# Design review: a nanobody against Gem-associated protein 7-like isoform X2

The starting design is a 125-residue nanobody (VHH) modelled against Gem-associated protein 7-like isoform X2 from Diaphorina citri, or possibly one domain of it. All structures and outcomes here are model predictions, plausible but untested by experiment. Numbering is sequential along each chain rather than by an antibody scheme.

Target: MDVDRTSSRSDEEIAAEMREKFLKTMSSLSGQPCTINMFERTVVTAEFQGTNSDLTEFYVRNLKTPIGTFHEHALLRVDDIVDIEI

Starting nanobody: QVQLVESGGGVVQTGDSLMLSCTVSGHTSSIFALGWFRQTPRKQREFVAAIFSFNDFPIYGNSVKGRFTVSRDNAKNMVYLRMNSLKPEDTAVYFCAVDLDGDGLGVNPNEYDYWGQGTQVTVSS

A model of the two together, with the target as the first chain:
Amino acid sequence: MDVDRTSSRSDEEIAAEMREKFLKTMSSLSGQPCTINMFERTVVTAEFQGTNSDLTEFYVRNLKTPIGTFHEHALLRVDDIVDIEI
Amino acid sequence: QVQLVESGGGVVQTGDSLMLSCTVSGHTSSIFALGWFRQTPRKQREFVAAIFSFNDFPIYGNSVKGRFTVSRDNAKNMVYLRMNSLKPEDTAVYFCAVDLDGDGLGVNPNEYDYWGQGTQVTVSS
Repeated sequence: MDVDRTSSRSDEEIAAEMREKFLKTMSSLSGQPCTINMFERTVVTAEFQGTNSDLTEFYVRNLKTPIGTFHEHALLRVDDIVDIEI
Repeated sequence: QVQLVESGGGVVQTGDSLMLSCTVSGHTSSIFALGWFRQTPRKQREFVAAIFSFNDFPIYGNSVKGRFTVSRDNAKNMVYLRMNSLKPEDTAVYFCAVDLDGDGLGVNPNEYDYWGQGTQVTVSS
């Protein structure tokens, strides 16, 4: 929320606000089926569930790997993710 | 107040590539997300892609799966949509949009505060 009458906030304040908003957005995707493109050309499908407060891990359910492995619960490192398709 | 101007639309053939650009100007300090949407006559705007200010993280709609890439150049306040392997189904008016305060999914057009005028992309068979 930005109600400051001055036109400037510190870079740290802006970054923290954007991080909090991203957390809320990703949490609202909870339950959303998605395709997750990982580095090393690995493509998985899963149901997005949430992220940790550091935004370094995504929690997913019903993860299916390219070789057919199924994981009811999985944590994916955000640094290993290229993008998400929904 | 934010202004958005799209460019790069045109008529291309099936299988071609095209890059759309969006120039973002005005009061840009609190941008949460920049999104690309498309619309055909008589249909609702369809989510194509978004890029979030957090880590420039991209999200794509399922209909463009692996064919489109969103990126941004923060120094120039530009957002790009690179469209590869174009199909007749991609024919639409493409809009860029800005979400300042981010209380939604980022994929819902109703969450975006400012919109460009759109650029037509037509893909011939």

The binder's Phe32, in CDR1, and Phe52, Phe54 and Phe57, in CDR2, gather around target Phe22. Framework residues Tyr60 and Asn62 pair backbone to backbone with the target's terminal strand, at Ile84 and Ile86. In CDR3, Asp101 forms a salt bridge with target Lys21, and Leu105 touches target Ser28. Each step mutates the best design so far, called the parent, and is compared with it.

## Step 1: p.Leu34Met

Methionine replaces CDR1 Leu34, which has no stable contact with the target. Predicted binding is essentially unchanged, and the parent stays. Met34 also misses the target, so this conservative swap probably has little to act on.

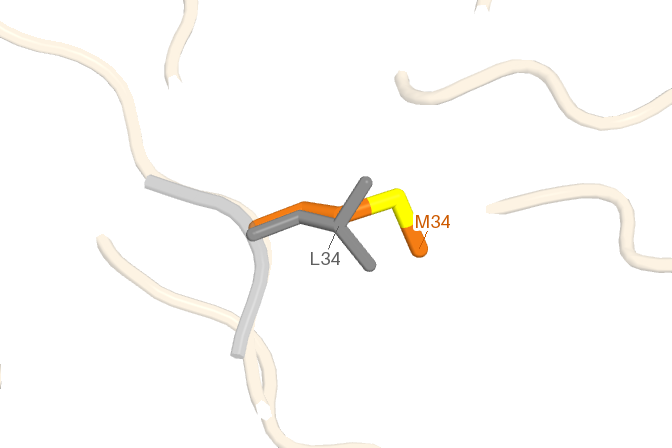
p.Leu34Met, with no target residue near enough to draw; close-ups show old side chains in gray, new ones in orange and target residues in blue. Throughout, dashed lines are the polar contacts of just the one model drawn; the text follows the consensus of the predictions, so the two can differ.

## Step 2: p.Phe32Tyr and p.Phe57Leu

Binder Phe32, which touches target Met18, Lys21 and Phe22, gains a hydroxyl. Binder Phe57, lying against target Phe22, Phe58, Ile81 and Ile84, shrinks to leucine. Predicted binding improves, and both mutations are carried forward.

The pose shifts. Tyr32 now meets target Leu55, while Leu57 contacts target Phe58 and Ile81 through Ile84. Binder Phe52 leaves target Phe22 for Phe58, and binder Pro58 gains a backbone hydrogen bond with target Ile84. The smaller leucine may let CDR2 settle against the terminal strand, but neither mutation can be credited alone.

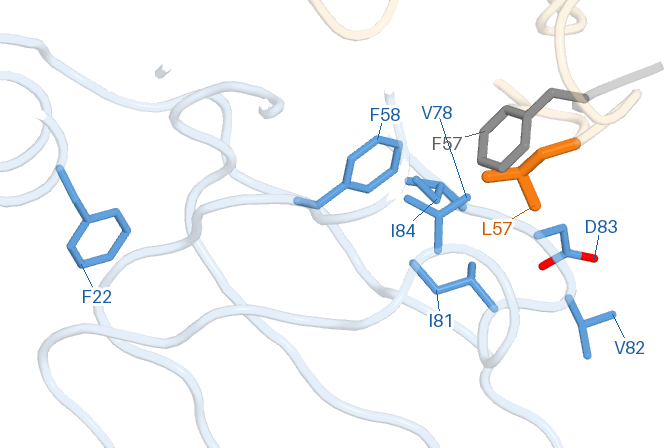
p.Phe57Leu among target Phe22, Phe58, Val78 and Ile81 through Ile84.

## Step 3: p.Ser29Phe and p.Tyr32Phe

Two CDR1 residues become phenylalanine: Ser29, which makes no consistent contact, and Tyr32, which rests on target Leu55. Predicted binding is greatly reduced, so the parent stands. The model cannot place this variant reliably, leaving no contacts to interpret. A bulky ring at 29 might disturb the loop, though the two mutations are not separated.

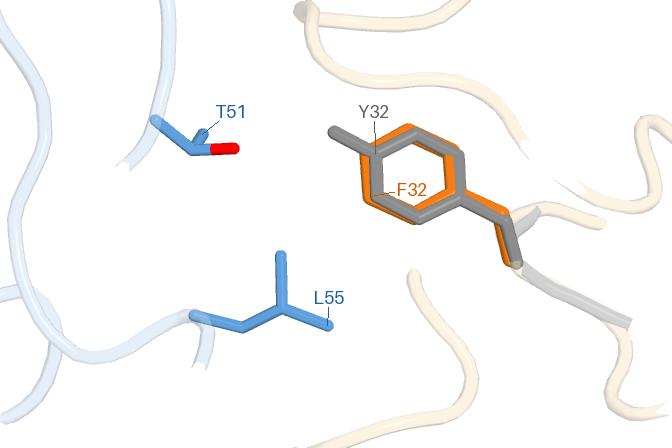
p.Tyr32Phe near target Thr51 and Leu55, with the variant overlaid on the parent's pose.

## Step 4: p.Phe54Lys

CDR2 Phe54, now touching target Leu55, becomes lysine. The result is improved predicted binding and a new parent.

Lys54 keeps the Leu55 contact and hydrogen-bonds to the backbone of target Ser53. Binder Phe52 and Asn55 also engage Leu55, and framework Lys65 moves its salt bridge from target Glu85 to Asp83. Lysine plausibly suits this partly polar loop because its carbon chain can cover the leucine while its amine reaches a carbonyl.

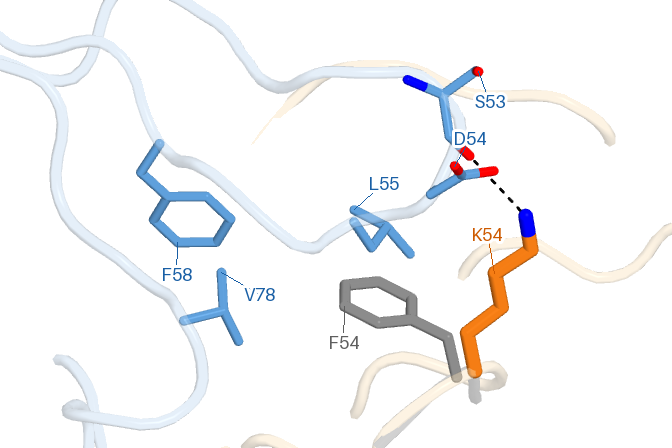
p.Phe54Lys with target Ser53, Asp54, Leu55, Phe58 and Val78.

## Step 5: p.Pro58Arg

CDR2 Pro58 lies against target Asp83 and shares a backbone hydrogen bond with target Ile84. Substituting arginine reduces predicted binding, and proline is retained.

Arg58 preserves the backbone bond but loses Asp83, forming no salt bridge despite the opposite charges. Binder Lys54 also releases target Ser53. Proline's rigid ring probably helps hold CDR2 in shape for strand pairing.

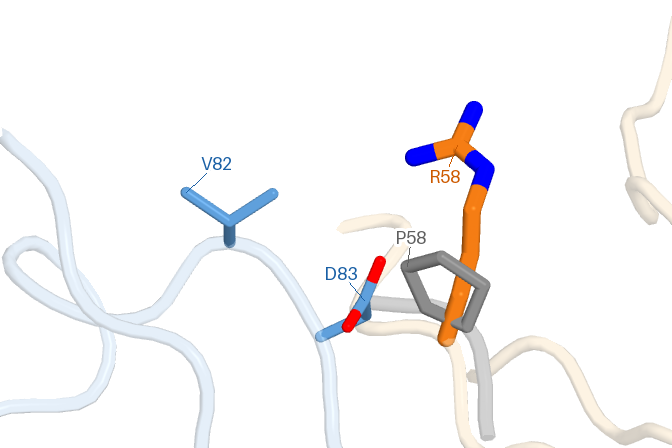
p.Pro58Arg beside target Val82 and Asp83.

## Step 6: p.Leu105Phe

In the current pose, CDR3 Leu105 occupies a largely hydrophobic pocket formed by target Gln32, Cys34, Phe48, Phe58 and Ile84. With phenylalanine there, predicted binding is sharply reduced, and the parent is kept.

Phe105 stays in the pocket and reaches target Ile86, but both it and binder Val107 lose target Gln32, and the Lys54 bond to Ser53 disappears. The flat, larger ring may fit only by displacing its neighbors.

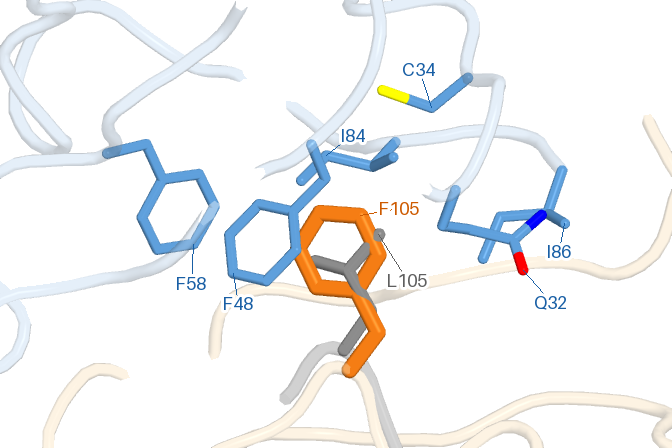
p.Leu105Phe among target Gln32, Cys34, Phe48, Phe58, Ile84 and Ile86.

## Step 7: p.Lys54Ile and p.Leu105Trp

Isoleucine replaces binder Lys54, the partner of target Ser53 and Leu55, and tryptophan replaces Leu105 in the pocket. A large reduction in predicted binding follows, and neither is adopted.

The binder shifts, bringing Ile54 onto target Met18, Arg19 and Phe22, and Tyr32 back toward Phe22. Trp105 picks up target Met26, Leu29 and Ile86 but loses Cys34 and Phe58. The missing amine, the oversized ring or both could be responsible.

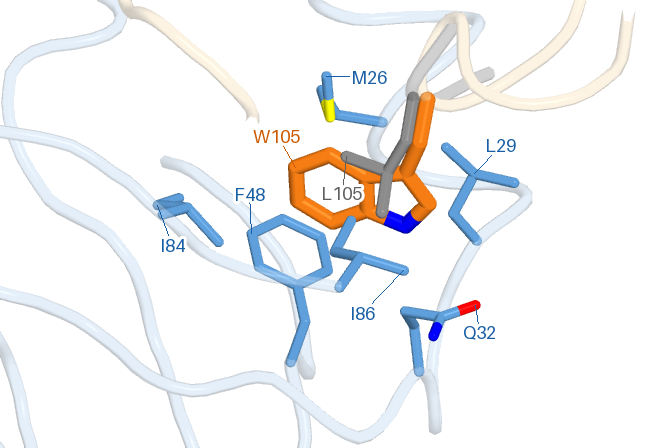
p.Leu105Trp with target Met26, Leu29, Gln32, Phe48, Ile84 and Ile86, the old binder overlaid on the new pose.

## Step 8: p.Leu105Met

Binder Leu105, in the pocket around target Phe48, becomes the similarly sized methionine. Predicted binding is reduced, so leucine stays. Met105 touches target Phe48, Ile84 and Ile86 but misses Gln32, Cys34 and Phe58. An unbranched, flexible chain seems to fill this space less well.

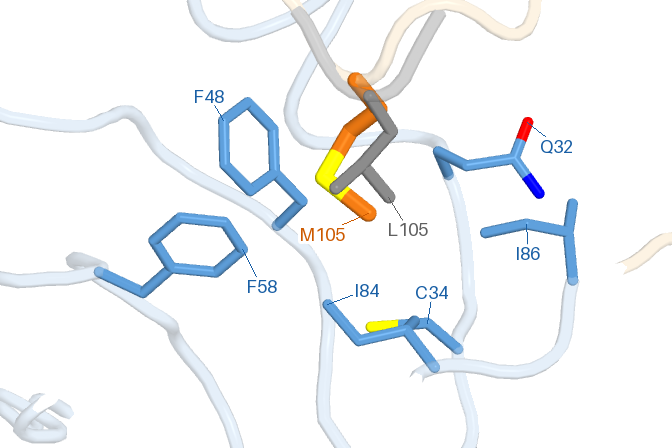
p.Leu105Met with target Gln32, Cys34, Phe48, Phe58, Ile84 and Ile86.

## Step 9: p.Tyr32Lys

Lysine takes the place of CDR1 Tyr32, which leans on target Leu55. This leaves predicted binding about level, and the parent remains. Lys32 still touches Leu55, although binder Leu105 loses target Gln32 and Cys34. An aromatic ring is apparently not essential at 32.

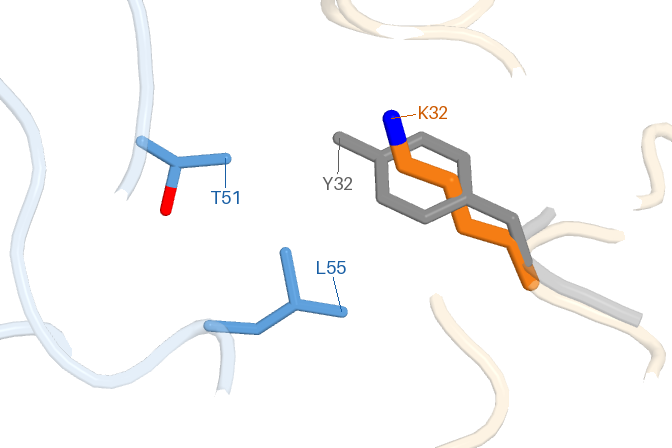
p.Tyr32Lys near target Thr51 and Leu55.

## Step 10: p.Tyr32Leu

Binder Tyr32, again starting from its contact with target Leu55, becomes leucine. Here predicted binding is reduced, and tyrosine is kept.

Leu32 maintains that contact, binder Lys65 gains a salt bridge with target Glu85, and Leu105 loses target Cys34. These changes do not explain the result, since the tolerated lysine variant also loses Cys34. The position may prefer a long side chain with a polar tip.

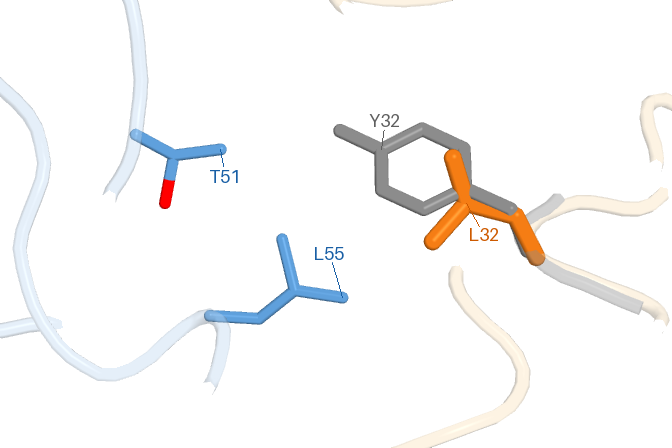
p.Tyr32Leu near target Thr51 and Leu55.

## Step 11: p.Tyr32Phe and p.Lys54Arg

Binder Tyr32 loses its hydroxyl and Lys54 becomes arginine. Both originals touch target Leu55, and the lysine also bonds to Ser53. The pair reduces predicted binding and is dropped.

Both new residues keep Leu55, but Arg54 rests on target Asp54 and bonds to its backbone instead of Ser53's. The redirected bond or the lost hydroxyl may carry the cost. Phe32 does allow a pose here, which casts suspicion on Phe29 in step 3, although the parents differ.

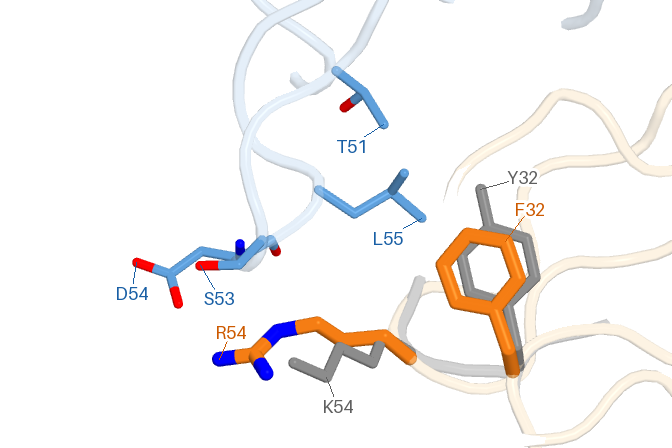
p.Lys54Arg and p.Tyr32Phe with target Thr51, Ser53, Asp54 and Leu55.

## Step 12: p.Leu105Val

Binder Leu105, which spans the pocket from target Gln32 to Phe58, is shortened to valine. Reduced predicted binding leaves the parent in place. Val105 touches target Gln32, Phe48 and Ile86 but is probably too short to reach Cys34, Phe58 and Ile84.

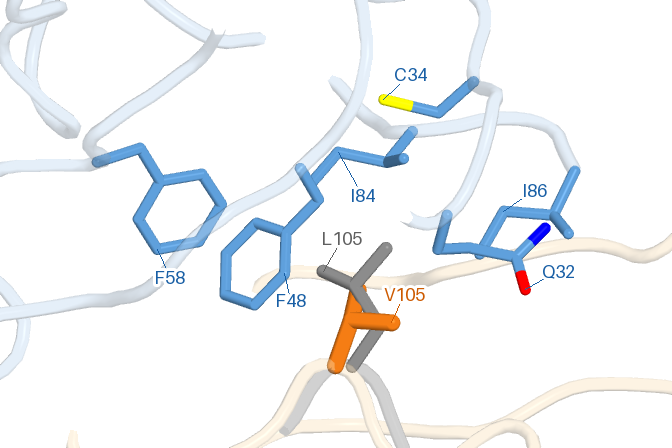
p.Leu105Val with target Gln32, Cys34, Phe48, Phe58, Ile84 and Ile86.

## Step 13: p.Tyr32His and p.Pro58Thr

Histidine replaces binder Tyr32 at target Leu55, and threonine replaces binder Pro58 at target Asp83 and Ile84. Together they greatly reduce predicted binding, and both are discarded.

His32 keeps Leu55, and Thr58 keeps the backbone bond but not Asp83. The pose shifts, detaching binder Lys54 from target Ser53 and Leu55. The resemblance to step 5 suggests that proline supports CDR2, though histidine may share the blame.

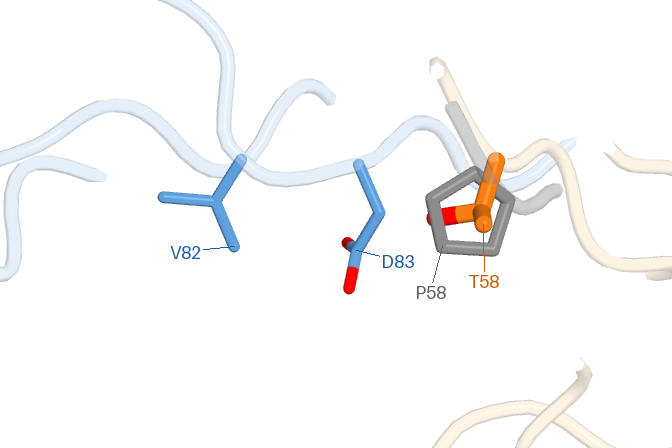
p.Pro58Thr beside target Val82 and Asp83.

## Step 14: p.Val107Trp

CDR3 Val107, which touches target Gln32 and Ile86, grows to tryptophan. Predicted binding is improved, making this variant the parent.

Trp107 keeps both contacts and adds a hydrogen bond to Gln32, while binder Leu105 gains target Ile86. The pocket's rim appears to have room for an indole, which offers a broad nonpolar face and an NH donor.

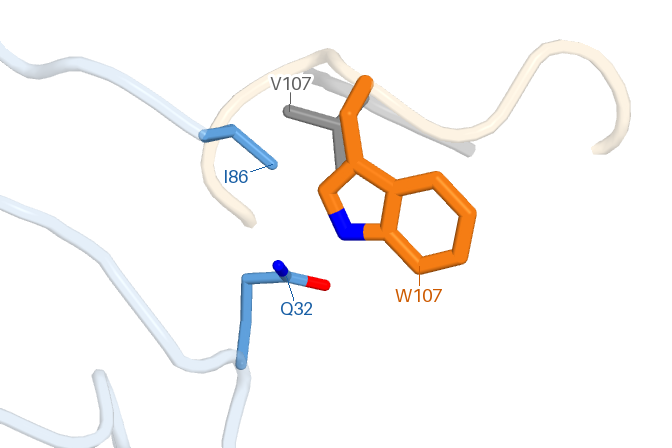
p.Val107Trp with target Gln32 and Ile86.

## Step 15: p.Tyr32Trp and p.Phe52Val

Binder Tyr32, on target Leu55, becomes tryptophan, while CDR2 Phe52, on target Leu55 and Phe58, becomes valine. The combination shows reduced predicted binding and is not carried forward.

Trp32 adds target Thr51, but Val52 makes no lasting contact, and binder Lys54 and Asn55 lose their hydrogen bonds to the target loop. Removing the ring at 52 may leave a gap, although crowding by Trp32 cannot be excluded.

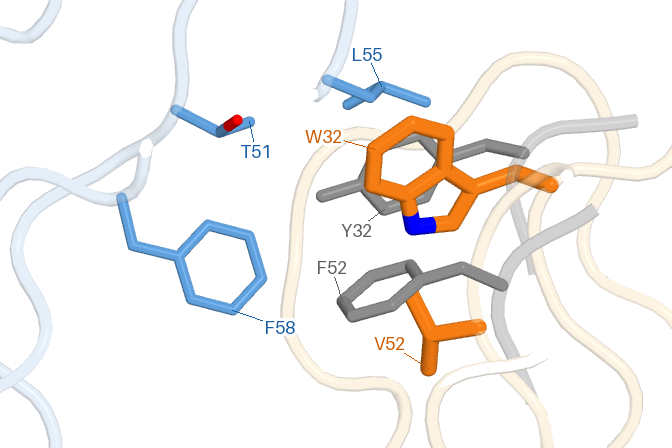
p.Tyr32Trp and p.Phe52Val with target Thr51, Leu55 and Phe58.

## Step 16: p.Leu105Asn

Asparagine replaces binder Leu105, now in contact with target Gln32, Cys34, Phe48, Ile84 and Ile86. Predicted binding is severely reduced, and the parent holds. No dependable pose emerges. Asparagine resembles leucine in shape, so the likely penalty is burying a polar amide among mostly nonpolar side chains.

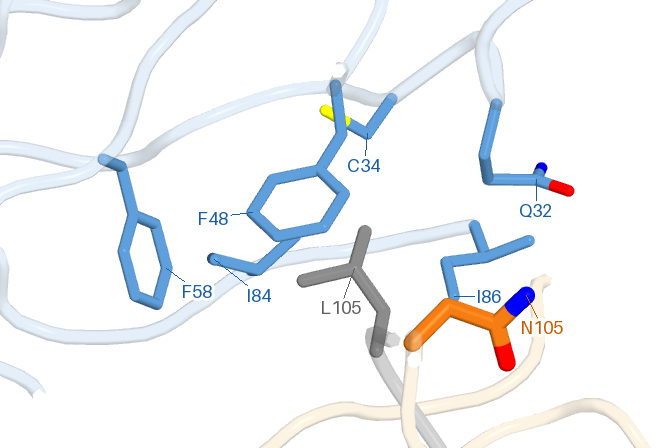
p.Leu105Asn overlaid on the parent's pose, with target Gln32, Cys34, Phe48, Phe58, Ile84 and Ile86.

## The final design

The best design comes from step 14 and carries p.Phe32Tyr, p.Phe54Lys, p.Phe57Leu and p.Val107Trp. Its predicted binding is greatly improved over the start, and the modelled interface is moderately confident.

Final nanobody: QVQLVESGGGVVQTGDSLMLSCTVSGHTSSIYALGWFRQTPRKQREFVAAIFSKNDLPIYGNSVKGRFTVSRDNAKNMVYLRMNSLKPEDTAVYFCAVDLDGDGLGWNPNEYDYWGQGTQVTVSS

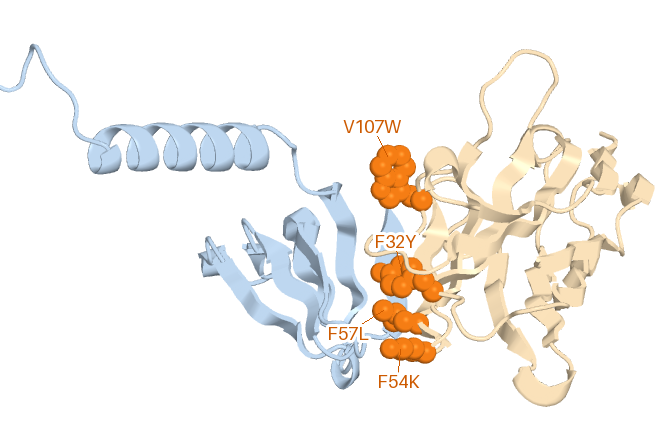
The final complex, with the target in pale blue, the binder in pale orange and side chains that differ from the start as orange spheres.

## What the target wants

The predictions favor a binder that pairs its backbone with target Ile84 and Ile86 through Pro58, Tyr60 and Asn62. Leu57 and Ile59 supply nonpolar packing along that strand, and Lys65 meets target Asp83. For the pocket around target Phe48, they favor leucine at binder 105 over every replacement tried, with tryptophan at 107 to engage Gln32 at the rim.

At the target's Ser53 to Leu55 loop, they favor lysine at binder 54, with Asn55 bonding to the backbone and Phe52 alongside. Binder 32 accepts tyrosine or lysine but fares worse with leucine. The predictions argue against replacing Pro58, against larger, shorter, unbranched or polar side chains at 105 and, less certainly, against shrinking Phe52 or adding bulk at 29.